# An antibody Fv against a Polynucleobacter HPF/RaiA protein

The target was a ribosome-associated protein of the HPF/RaiA family from Polynucleobacter. The site took in its N-terminal residues M1 to L3, a helical stretch from Q20 to W32, the strand residue H35, and the segment from Q60 to C64. All structures and binding outcomes here were computed by a model, and none was measured.

Target sequence: MNLVLEAGGVIEPEFKVFVQNRVQFSLKKLFWLVHKIKVKYSVEVHSRTACNQICSIEIQTVNCRPIEVSITAKDQRTALEMGLRKIHKLLQKTFHQSQQYGRISRRILR

Starting Fv: VH: EVQLQQSGPELVQPGASVKISCKTSGYSIYLRATHWVKQSHGKSLEWIGGIMPLFDGKSYKQSFKDKATLTVDKSSSTAYMELNSLTSEDSAVYYCATSIGDYWGQGTLVTVSA VL: DILLTQSPAILSVSPGERVSFSCRASQSVLNGLHWFQQRINGSPRLLIEYASKLESGIPSRFSGSGSGTDFTLTINSVESEDIADYYCQQSLQRPFTFGSGTKLEIK

Computed backbone of the complex, before any changes:
């Protein structure tokens, strides 16, 4: 598994640690299903509102099923949390049938 | 640029232990899984295990659970594999690799002599 | 454990020929199957990830196809530098496993 964080500008070290911790907590039981996570930040260029922070999360899974979520919010932390919540649900849905038969859930999730 | 540089060849006696290092550069060892692979002479590749520091995750093939110990030192960006209680069947080239095998170390030859 | 069976064990071809390598899994690995090249005295080198995605820096004469249990690596015009052992590897389920390999020889 590989975690990549991208932004158009400089990312504060403390914010980088925050992203890593949130990814860790959100995916703690699912990370063996994921080969790569890319978290990308940008700003909506023509927004007239304070809700202009974009967090895009792209997932490469063990079966090469690309999952991508893009969230616009007032700040980067909010965008990340909403994005990770959606990613967690999508990963669970994608692998739910495999978990029901026990093979993947006991070996991959543990 | 991603690089994995392994420690040099080891000639050891039966019953000894060896600790192979895999020094990484061009990425954060904390954010990427490291896998270890065994290749006996003239044979196929065999996955030993993997370590993912971000999640405090370790995983071993069952046959290696009591043979190998995987660790990572984040400050030196170095992954380690320790092999214990060596026998002639442990003589092989050992590789470290990233994630799905997109980058590999050069290999470490371990020879266990009688 | 998921067994990967590669066939044939040895392929012997002339330069410029098209060659195909077969990998069969004992159960479905979806598209979580990867192909590696290993030259003599070299480390494995990733060629194809996720059954069909060509790795950056790998010549376009290499391609991969298949899903589930049957997978094929193809070189559409073999070159002398392609002399190597070729391995398939699945990453769907731990323990991760490799095929026994196919040796490519050039006549």
């Amino acid at each position: 598994m590989n975690l990549v964080l991208e932004a158009g500008g400089v990312i504060e070290p403390e914010f980088k640690v925050f992203v890593q911790n949130r990814v860790q907590f959100s995916l703690k039981k699912l990370f063996w299903l994921v080969h790569k996570i890319k978290v990308k930040y940008s700003v909506e260029v023509h927004s007239r509102t304070a809700c202009n922070q974009i967090c895009s999360i792209e997932i490469q899974t063990v079966n090469c099923r690309p999952i991508e979520v893009s969230i616009t919010a007032k700040d980067q932390r909010t965008a990340l949390e909403m994005g990770l919540r959606k990613i967690h649900k999508l990963l669970q849905k994608t692998f739910h049938q495999s978990q029901q038969y026990g093979r993947i859930s006991r070996r991959i999730l543990r | 640029e991603v690089q994995l540089q392994q420690s040099g060849p080891e000639l050891v006696q039966p019953g000894a232990s060896v600790k192979i290092s895999c020094k990484t550069s061009g990425y954060s060892i904390y954010l990427r899984a490291t896998h270890w692979v065994k290749q006996s002479h003239g044979k196929s590749l065999e996955w030993i295990g993997g370590i993912m520091p971000l999640f405090d995750g370790k995983s071993y093939k069952q046959s290696f659970k009591d043979k190998a110990t995987l660790t990572v030192d984040k400050s030196s960006s170095t992954a380690y594999m320790e092999l214990n209680s060596l026998t002639s069947e442990d003589s092989a080239v050992y590789y470290c690799a990233t994630s799905i095998g997109d980058y590999w170390g050069q290999g470490t030859l371990v020879t266990v002599s009688a | 454990d998921i067994l990967l069976t590669q066939s044939p064990a040895i392929l012997s071809v002339s330069p410029g020929e098209r060659v195909s390598f077969s990998c069969r899994a004992s159960q479905s690995v979806l598209n979580g199957l990867h192909w590696f090249q290993q030259r003599i005295n070299g480390s494995p080198r990733l060629l194809i990830e996720y059954a069909s995605k060509l790795e950056s820096g790998i010549p376009s004469r290499f391609s991969g196809s298949g899903s589930g249990t049957d997978f094929t690596l193809t070189i559409n015009s073999v070159e002398s530098e392609d002399i190597a052992d070729y391995y398939c590897q699945q990453s769907l389920q731990r323990p991760f496993t490799f095929g026994s390999g196919t040796k490519l020889e050039i006549k």

Antibody residues are marked VH or VL and numbered sequentially along each chain; unmarked residues belong to the target. Each round was compared with the parent sequence, the best design up to that point.

## The VH loops and the target's N terminus

Round 1 combined VH L54F with VL N31I. The leucine had lain against Q20 and Q24, hydrogen bonding to Q24 through its backbone, while the asparagine touched C64. The variant was predicted to bind much more weakly. The model could not place it reliably, so no contacts were available to explain the loss.

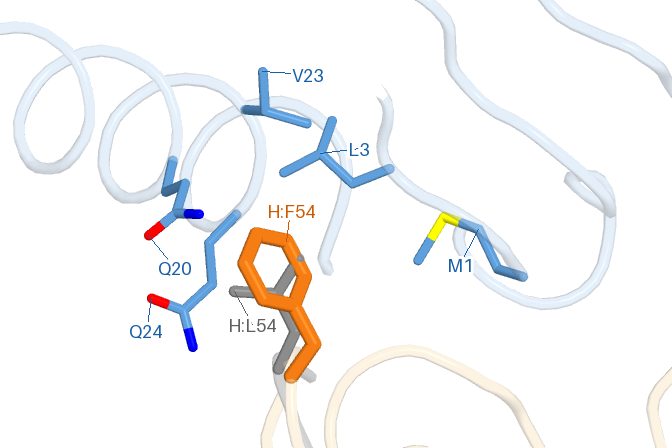
VH L54F near M1, L3, Q20, V23 and Q24, with the old side chain gray, the new one orange and target residues blue. Here and below, any dashes link polar atoms that lie close in one sampled model; the text goes by what most predictions agree on, which may be fewer bonds.

Round 2 introduced VH L31I, VH S59N and VH S99G. VH L31 had contacted L3 and Q20 and made a main-chain hydrogen bond with L3; VH S59 rested on W32, and VH S99 grazed M1 and N2. Predicted binding fell steeply, again without a dependable pose. A changed side-chain shape may have disturbed the pairing with L3, though any of the three substitutions could have been responsible.

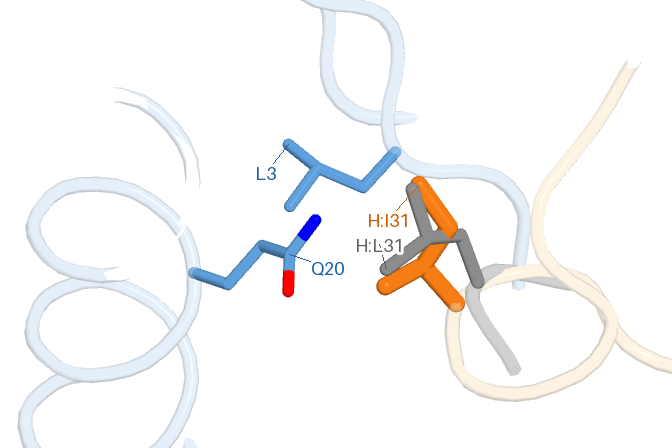
VH L31I beside L3 and Q20.

Round 3 brought VH A33G, VH D56N and VL R94K. The alanine's backbone had bonded to that of M1, the aspartate just reached Q24, and the arginine lay against W32 and I108. Though chemically conservative, this set was also predicted to bind far more weakly. Its placement was uncertain and the cause unresolved, so the starting Fv remained the parent sequence.

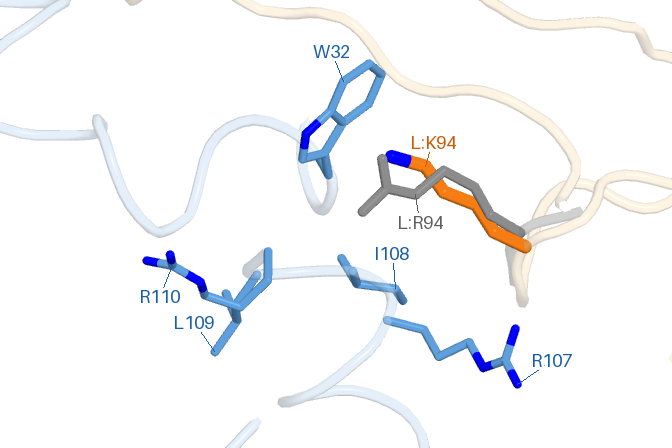
VL R94K laid onto the earlier pose, with W32, R107, I108, L109 and R110.

## Around H35 and W32

Round 4 made a single substitution, VH S99E, where the CDR-H3 serine had only skimmed M1 and N2. The Fv was predicted to bind more tightly and became the parent sequence. The glutamate hydrogen bonded to the M1 backbone and to H35, and also leaned against the histidine. Its longer reach and carboxylate oxygens probably let it bridge polar groups that serine could not.

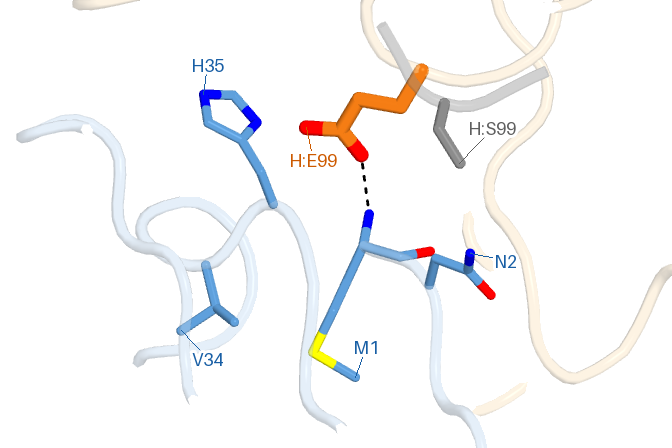
VH S99E among M1, N2, V34 and H35.

Round 5 paired VH S59K with VL N31G, replacing residues that touched W32 and C64 respectively. Tighter binding was predicted, and both were carried forward. The lysine stayed against W32, while the glycine largely gave up C64. Elsewhere, VL S91 gained a hydrogen bond to H35, VL R94 gained one to the W32 backbone, and VH F55 contacted V23. The benefit may have come from a small resettling of the interface, but neither substitution was tested alone.

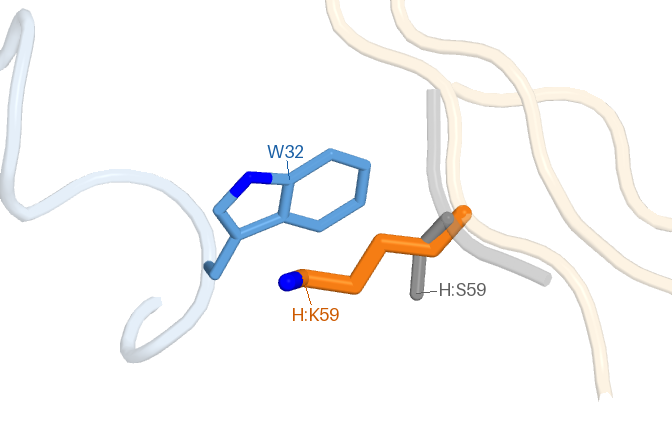
VH S59K next to W32.

## The Q60 to C64 segment and the Q20 helix

In round 6, VL L30I and VL Y50P altered a leucine touching N63 and a tyrosine spanning H35, Q60 and C64. The model predicted much weaker binding and found no convincing arrangement of the complex. Proline restricts the backbone and lacks an amide hydrogen, so it may have distorted CDR-L2, although the isoleucine could also have contributed.

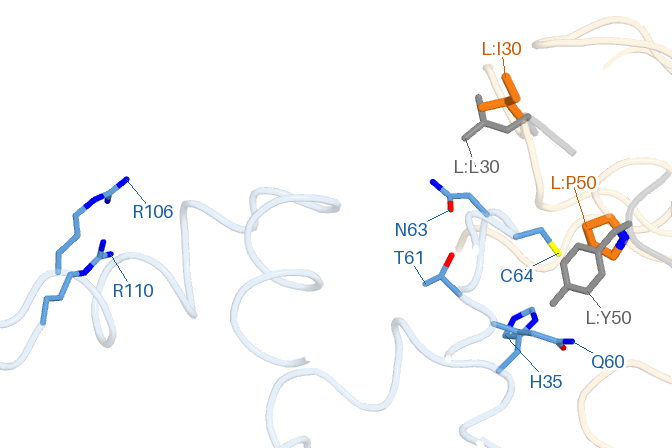
VL Y50P and VL L30I with H35, Q60, T61, N63, C64, R106 and R110.

Round 7 tried VH Y30K, VH E99S and VL G31S. The tyrosine had brushed Q20 and Q24, the glutamate bridged M1 and H35, and the glycine sat at the fringe of C64. This variant was predicted to bind more weakly. The lysine bonded to Q20 and VL S31 met C64, but VH S99 lost the glutamate's hydrogen bonds, and VL R94 lost its bond to W32. Given round 4, removing the glutamate was the likeliest cause.

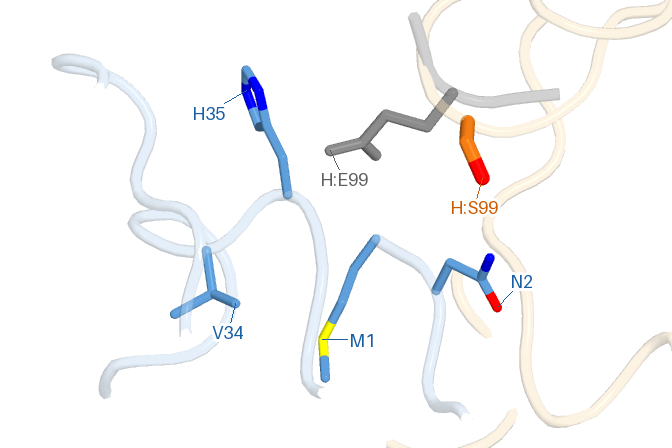
VH E99S with M1, N2, V34 and H35.

Round 8 combined VH L31F, VH I100L and VL S28E. The leucine had engaged L3 and Q20, the isoleucine touched H35, and the serine had no lasting partner. Binding was predicted to be far weaker, with no trustworthy pose. As in round 2, replacing VH L31 accompanied a large loss, suggesting a position sensitive to shape without proving it.

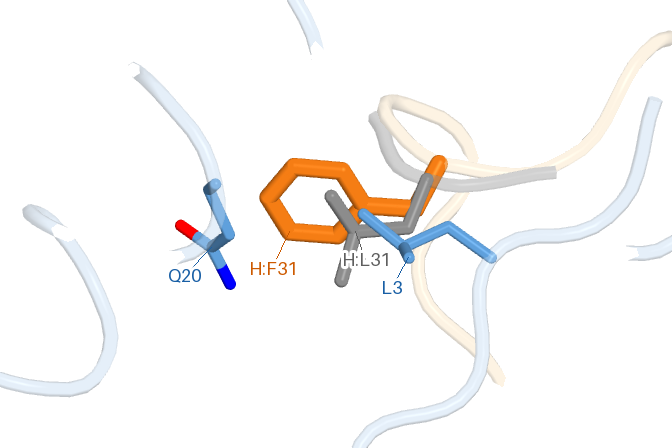
VH L31F near L3 and Q20.

## W32, H35 and the CDR-L3 loop

Round 9 put VH K59F at the lysine contacting W32, together with VL S28E at the unengaged serine. The pair was predicted to bind much more weakly. The Fv adopted a different pose, in which the phenylalanine touched W32, L33 and V62 and the glutamate still had no partner. Extra local contacts apparently did not make up for the changed docking. VL S28E was shared with round 8, so the phenylalanine could not be singled out.

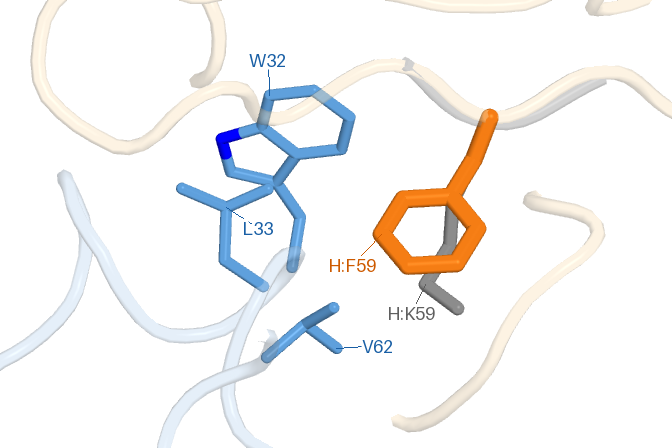
VH K59F with W32, L33 and V62, the old binder laid onto the new pose.

Round 10 tested VH Y30S and VL S91T. The tyrosine was marginal to Q20 and Q24, whereas the serine bonded to H35 through both backbone and side chain. Predicted binding was essentially unchanged, and the parent sequence was retained. Threonine, which also carries a hydroxyl, preserved the bonding to H35. VH S30 lost touch with the target, apparently at little cost.

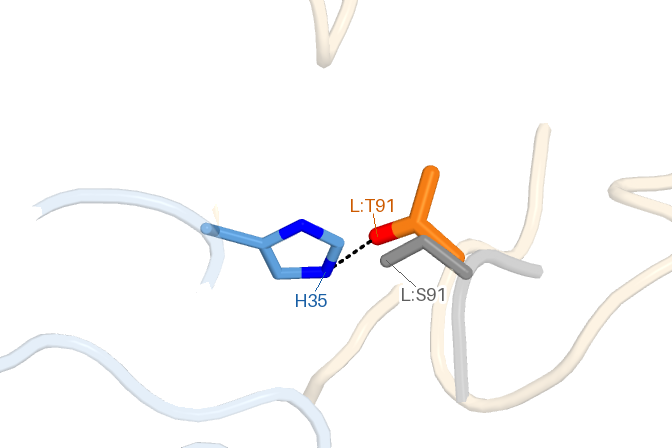
VL S91T beside H35.

Round 11 repeated VL S91T at that H35 contact, now with VH G57S and VL F96Q. The glycine had been just within reach of F31 and W32, and the phenylalanine of H35. Weaker binding was predicted. VH S57 met F31 and VH L54 reached L3, but the threonine no longer bonded to H35 and the glutamine made no stable contact. VH M52, VH F55 and VH K59 lost F31, V23 and W32 respectively. Since threonine had been tolerated before, the other substitutions or the combination probably loosened the fit.

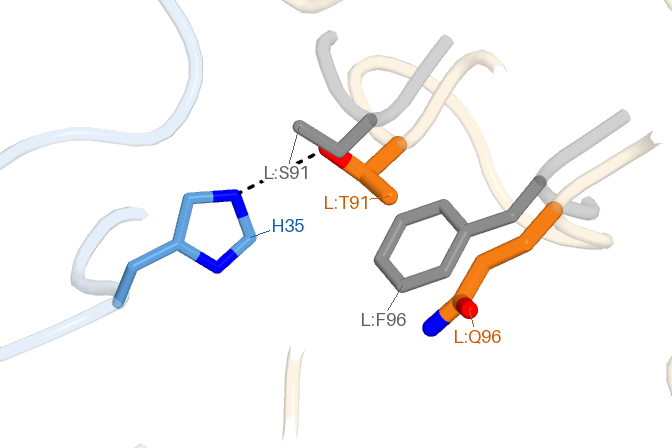
VL S91T and VL F96Q around H35.

## The helix face and V62

Round 12 returned to VH L54F, at the leucine against Q20 and Q24, and added VL L92G at the leucine against V62. The design was predicted to bind more weakly. The phenylalanine kept the old contacts and added L3, but the glycine only grazed V62 and I108. VL S91 traded its backbone bond to H35 for a bond to the V62 backbone, VL Y50 exchanged packing for a hydrogen bond at H35, and VH F55 lost V23. Uncovering V62 plausibly hurt, though VH L54F had also featured in the loss in round 1.

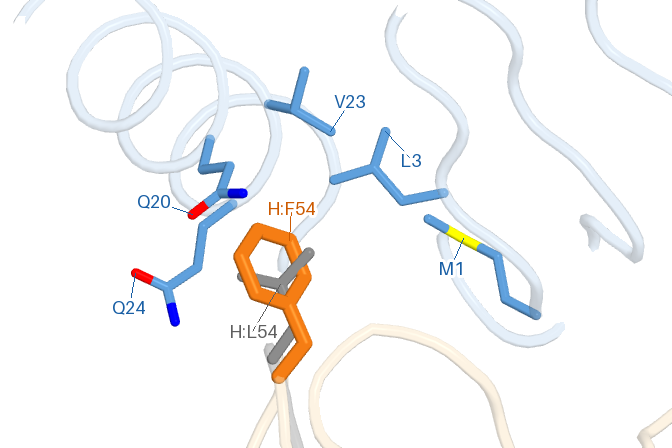
VH L54F with M1, L3, Q20, V23 and Q24.

Round 13 comprised VL Y50W and VL R94Y. The tyrosine had covered H35, Q60 and C64; the arginine lay on W32 and bonded to its backbone. The prediction showed no appreciable change, and neither was kept. Both new rings preserved the packing, and VL F96 closed on H35, but the W32 bond, the side-chain bond from VL S91 to H35 and the VH F55 contact with V23 disappeared. Gains and losses may have cancelled.

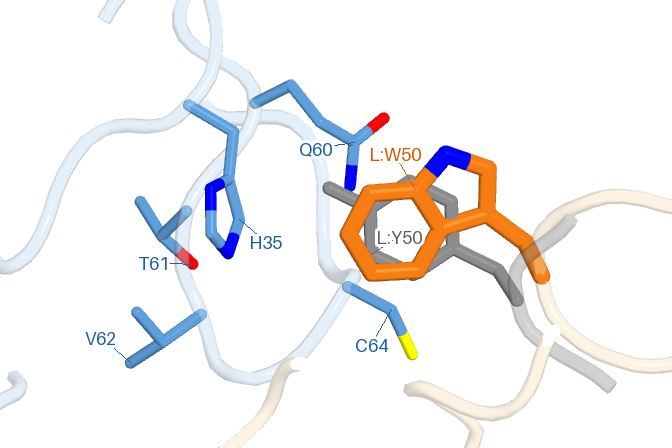
VL Y50W with H35, Q60, T61, V62 and C64.

Round 14 made VH F55R, VL G31N and VL L92P. The phenylalanine had nestled among M1, V23, Q24, L27, K28 and F31, the glycine bordered C64, and the leucine touched V62. Far weaker binding was predicted, and the model could not settle on a pose. Arginine would put a charge into a largely nonpolar patch beside K28, a plausible penalty, although the proline might equally have strained CDR-L3.

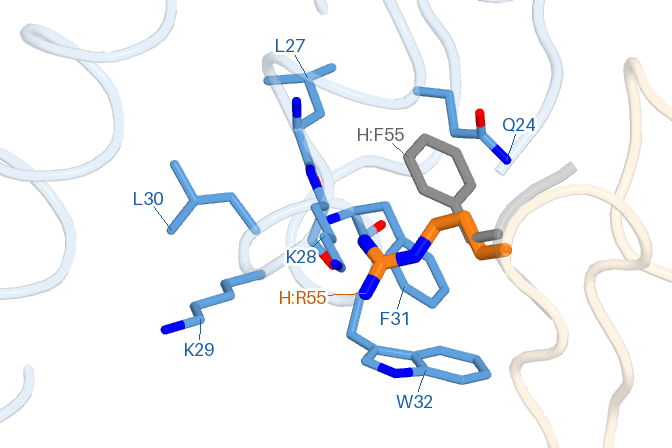
VH F55R laid onto the earlier pose, with Q24, L27, K28, K29, L30, F31 and W32.

## The VL loops across H35 and N63

Round 15 coupled VL L30G with VL F96W. The leucine had rested on N63, and the phenylalanine scarcely reached H35. This variant was predicted to bind more tightly and became the parent sequence. The tryptophan now lay against H35 and VH E99 against M1, while the glycine left the target and VL S91 lost its backbone bond to H35. The larger ring probably filled space beside the histidine, though the glycine's contribution was not separated.

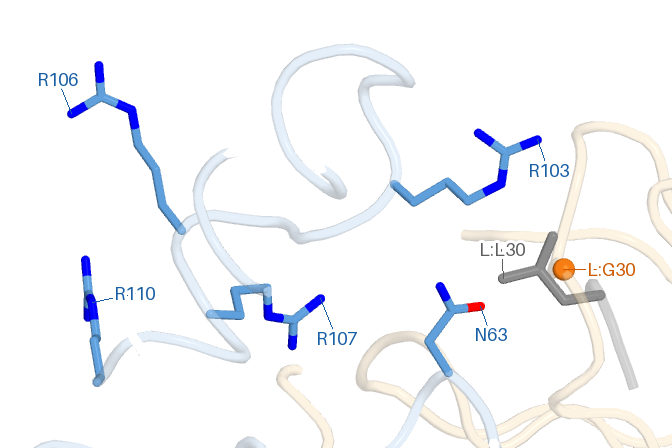
VL L30G with N63, R103, R106, R107 and R110.

Round 16 introduced VH K58R, VL Y50S and VL R94F. The lysine had been peripheral to W32, and the arginine lay against it. The tyrosine contacted H35, Q60 and C64 and bonded to the T61 backbone. The model predicted tighter binding, and all three were kept. VL S50 hydrogen bonded to Q60 and still touched C64, VL F94 rested on W32, and VH R58 remained peripheral. VL G31 gained a main-chain bond with N63, perhaps because the smaller serine let CDR-L1 approach, but credit could not be assigned to any one substitution.

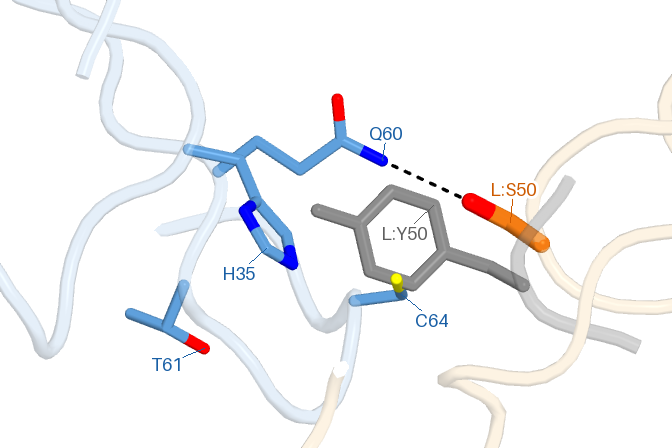
VL Y50S with H35, Q60, T61 and C64.

## What the target wants

The round 16 design was the best overall, with a confidently modelled interface and much tighter predicted binding than the start. It carried VH K58R, S59K and S99E, and VL L30G, N31G, Y50S, R94F and F96W.

Final Fv: VH: EVQLQQSGPELVQPGASVKISCKTSGYSIYLRATHWVKQSHGKSLEWIGGIMPLFDGRKYKQSFKDKATLTVDKSSSTAYMELNSLTSEDSAVYYCATEIGDYWGQGTLVTVSA VL: DILLTQSPAILSVSPGERVSFSCRASQSVGGGLHWFQQRINGSPRLLIESASKLESGIPSRFSGSGSGTDFTLTINSVESEDIADYYCQQSLQFPWTFGSGTKLEIK

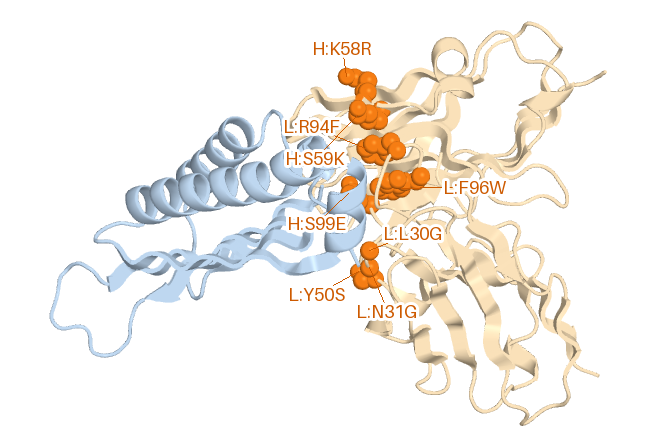
The final complex, with the target pale blue, the Fv pale orange and side chains that differ from the start as orange spheres.

The predictions favored backbone pairing with the target's N terminus through VH L31 and VH A33, and nonpolar side chains against the helix: VH M52, VH L54 and the extensively engaged VH F55. The clearest evidence was for glutamate at VH 99, bridging M1 and H35, since that substitution was tested alone.

Other preferences came from combinations. H35 was best served by a hydroxyl at VL 91, with VH I100 and a large ring at VL 96 alongside. W32 suited lysine at VH 59 and an aromatic residue at VL 94. The Q60 to C64 segment favored serine at VL 50, glycines at VL 30 and 31, and leucine at VL 92.

The predictions argued against shortening VH E99 and, less certainly, against replacing VH L31 or VH L54, placing a charge at VH 55 or VL 28, removing the VL L92 side chain, or putting proline into the contacting VL loops.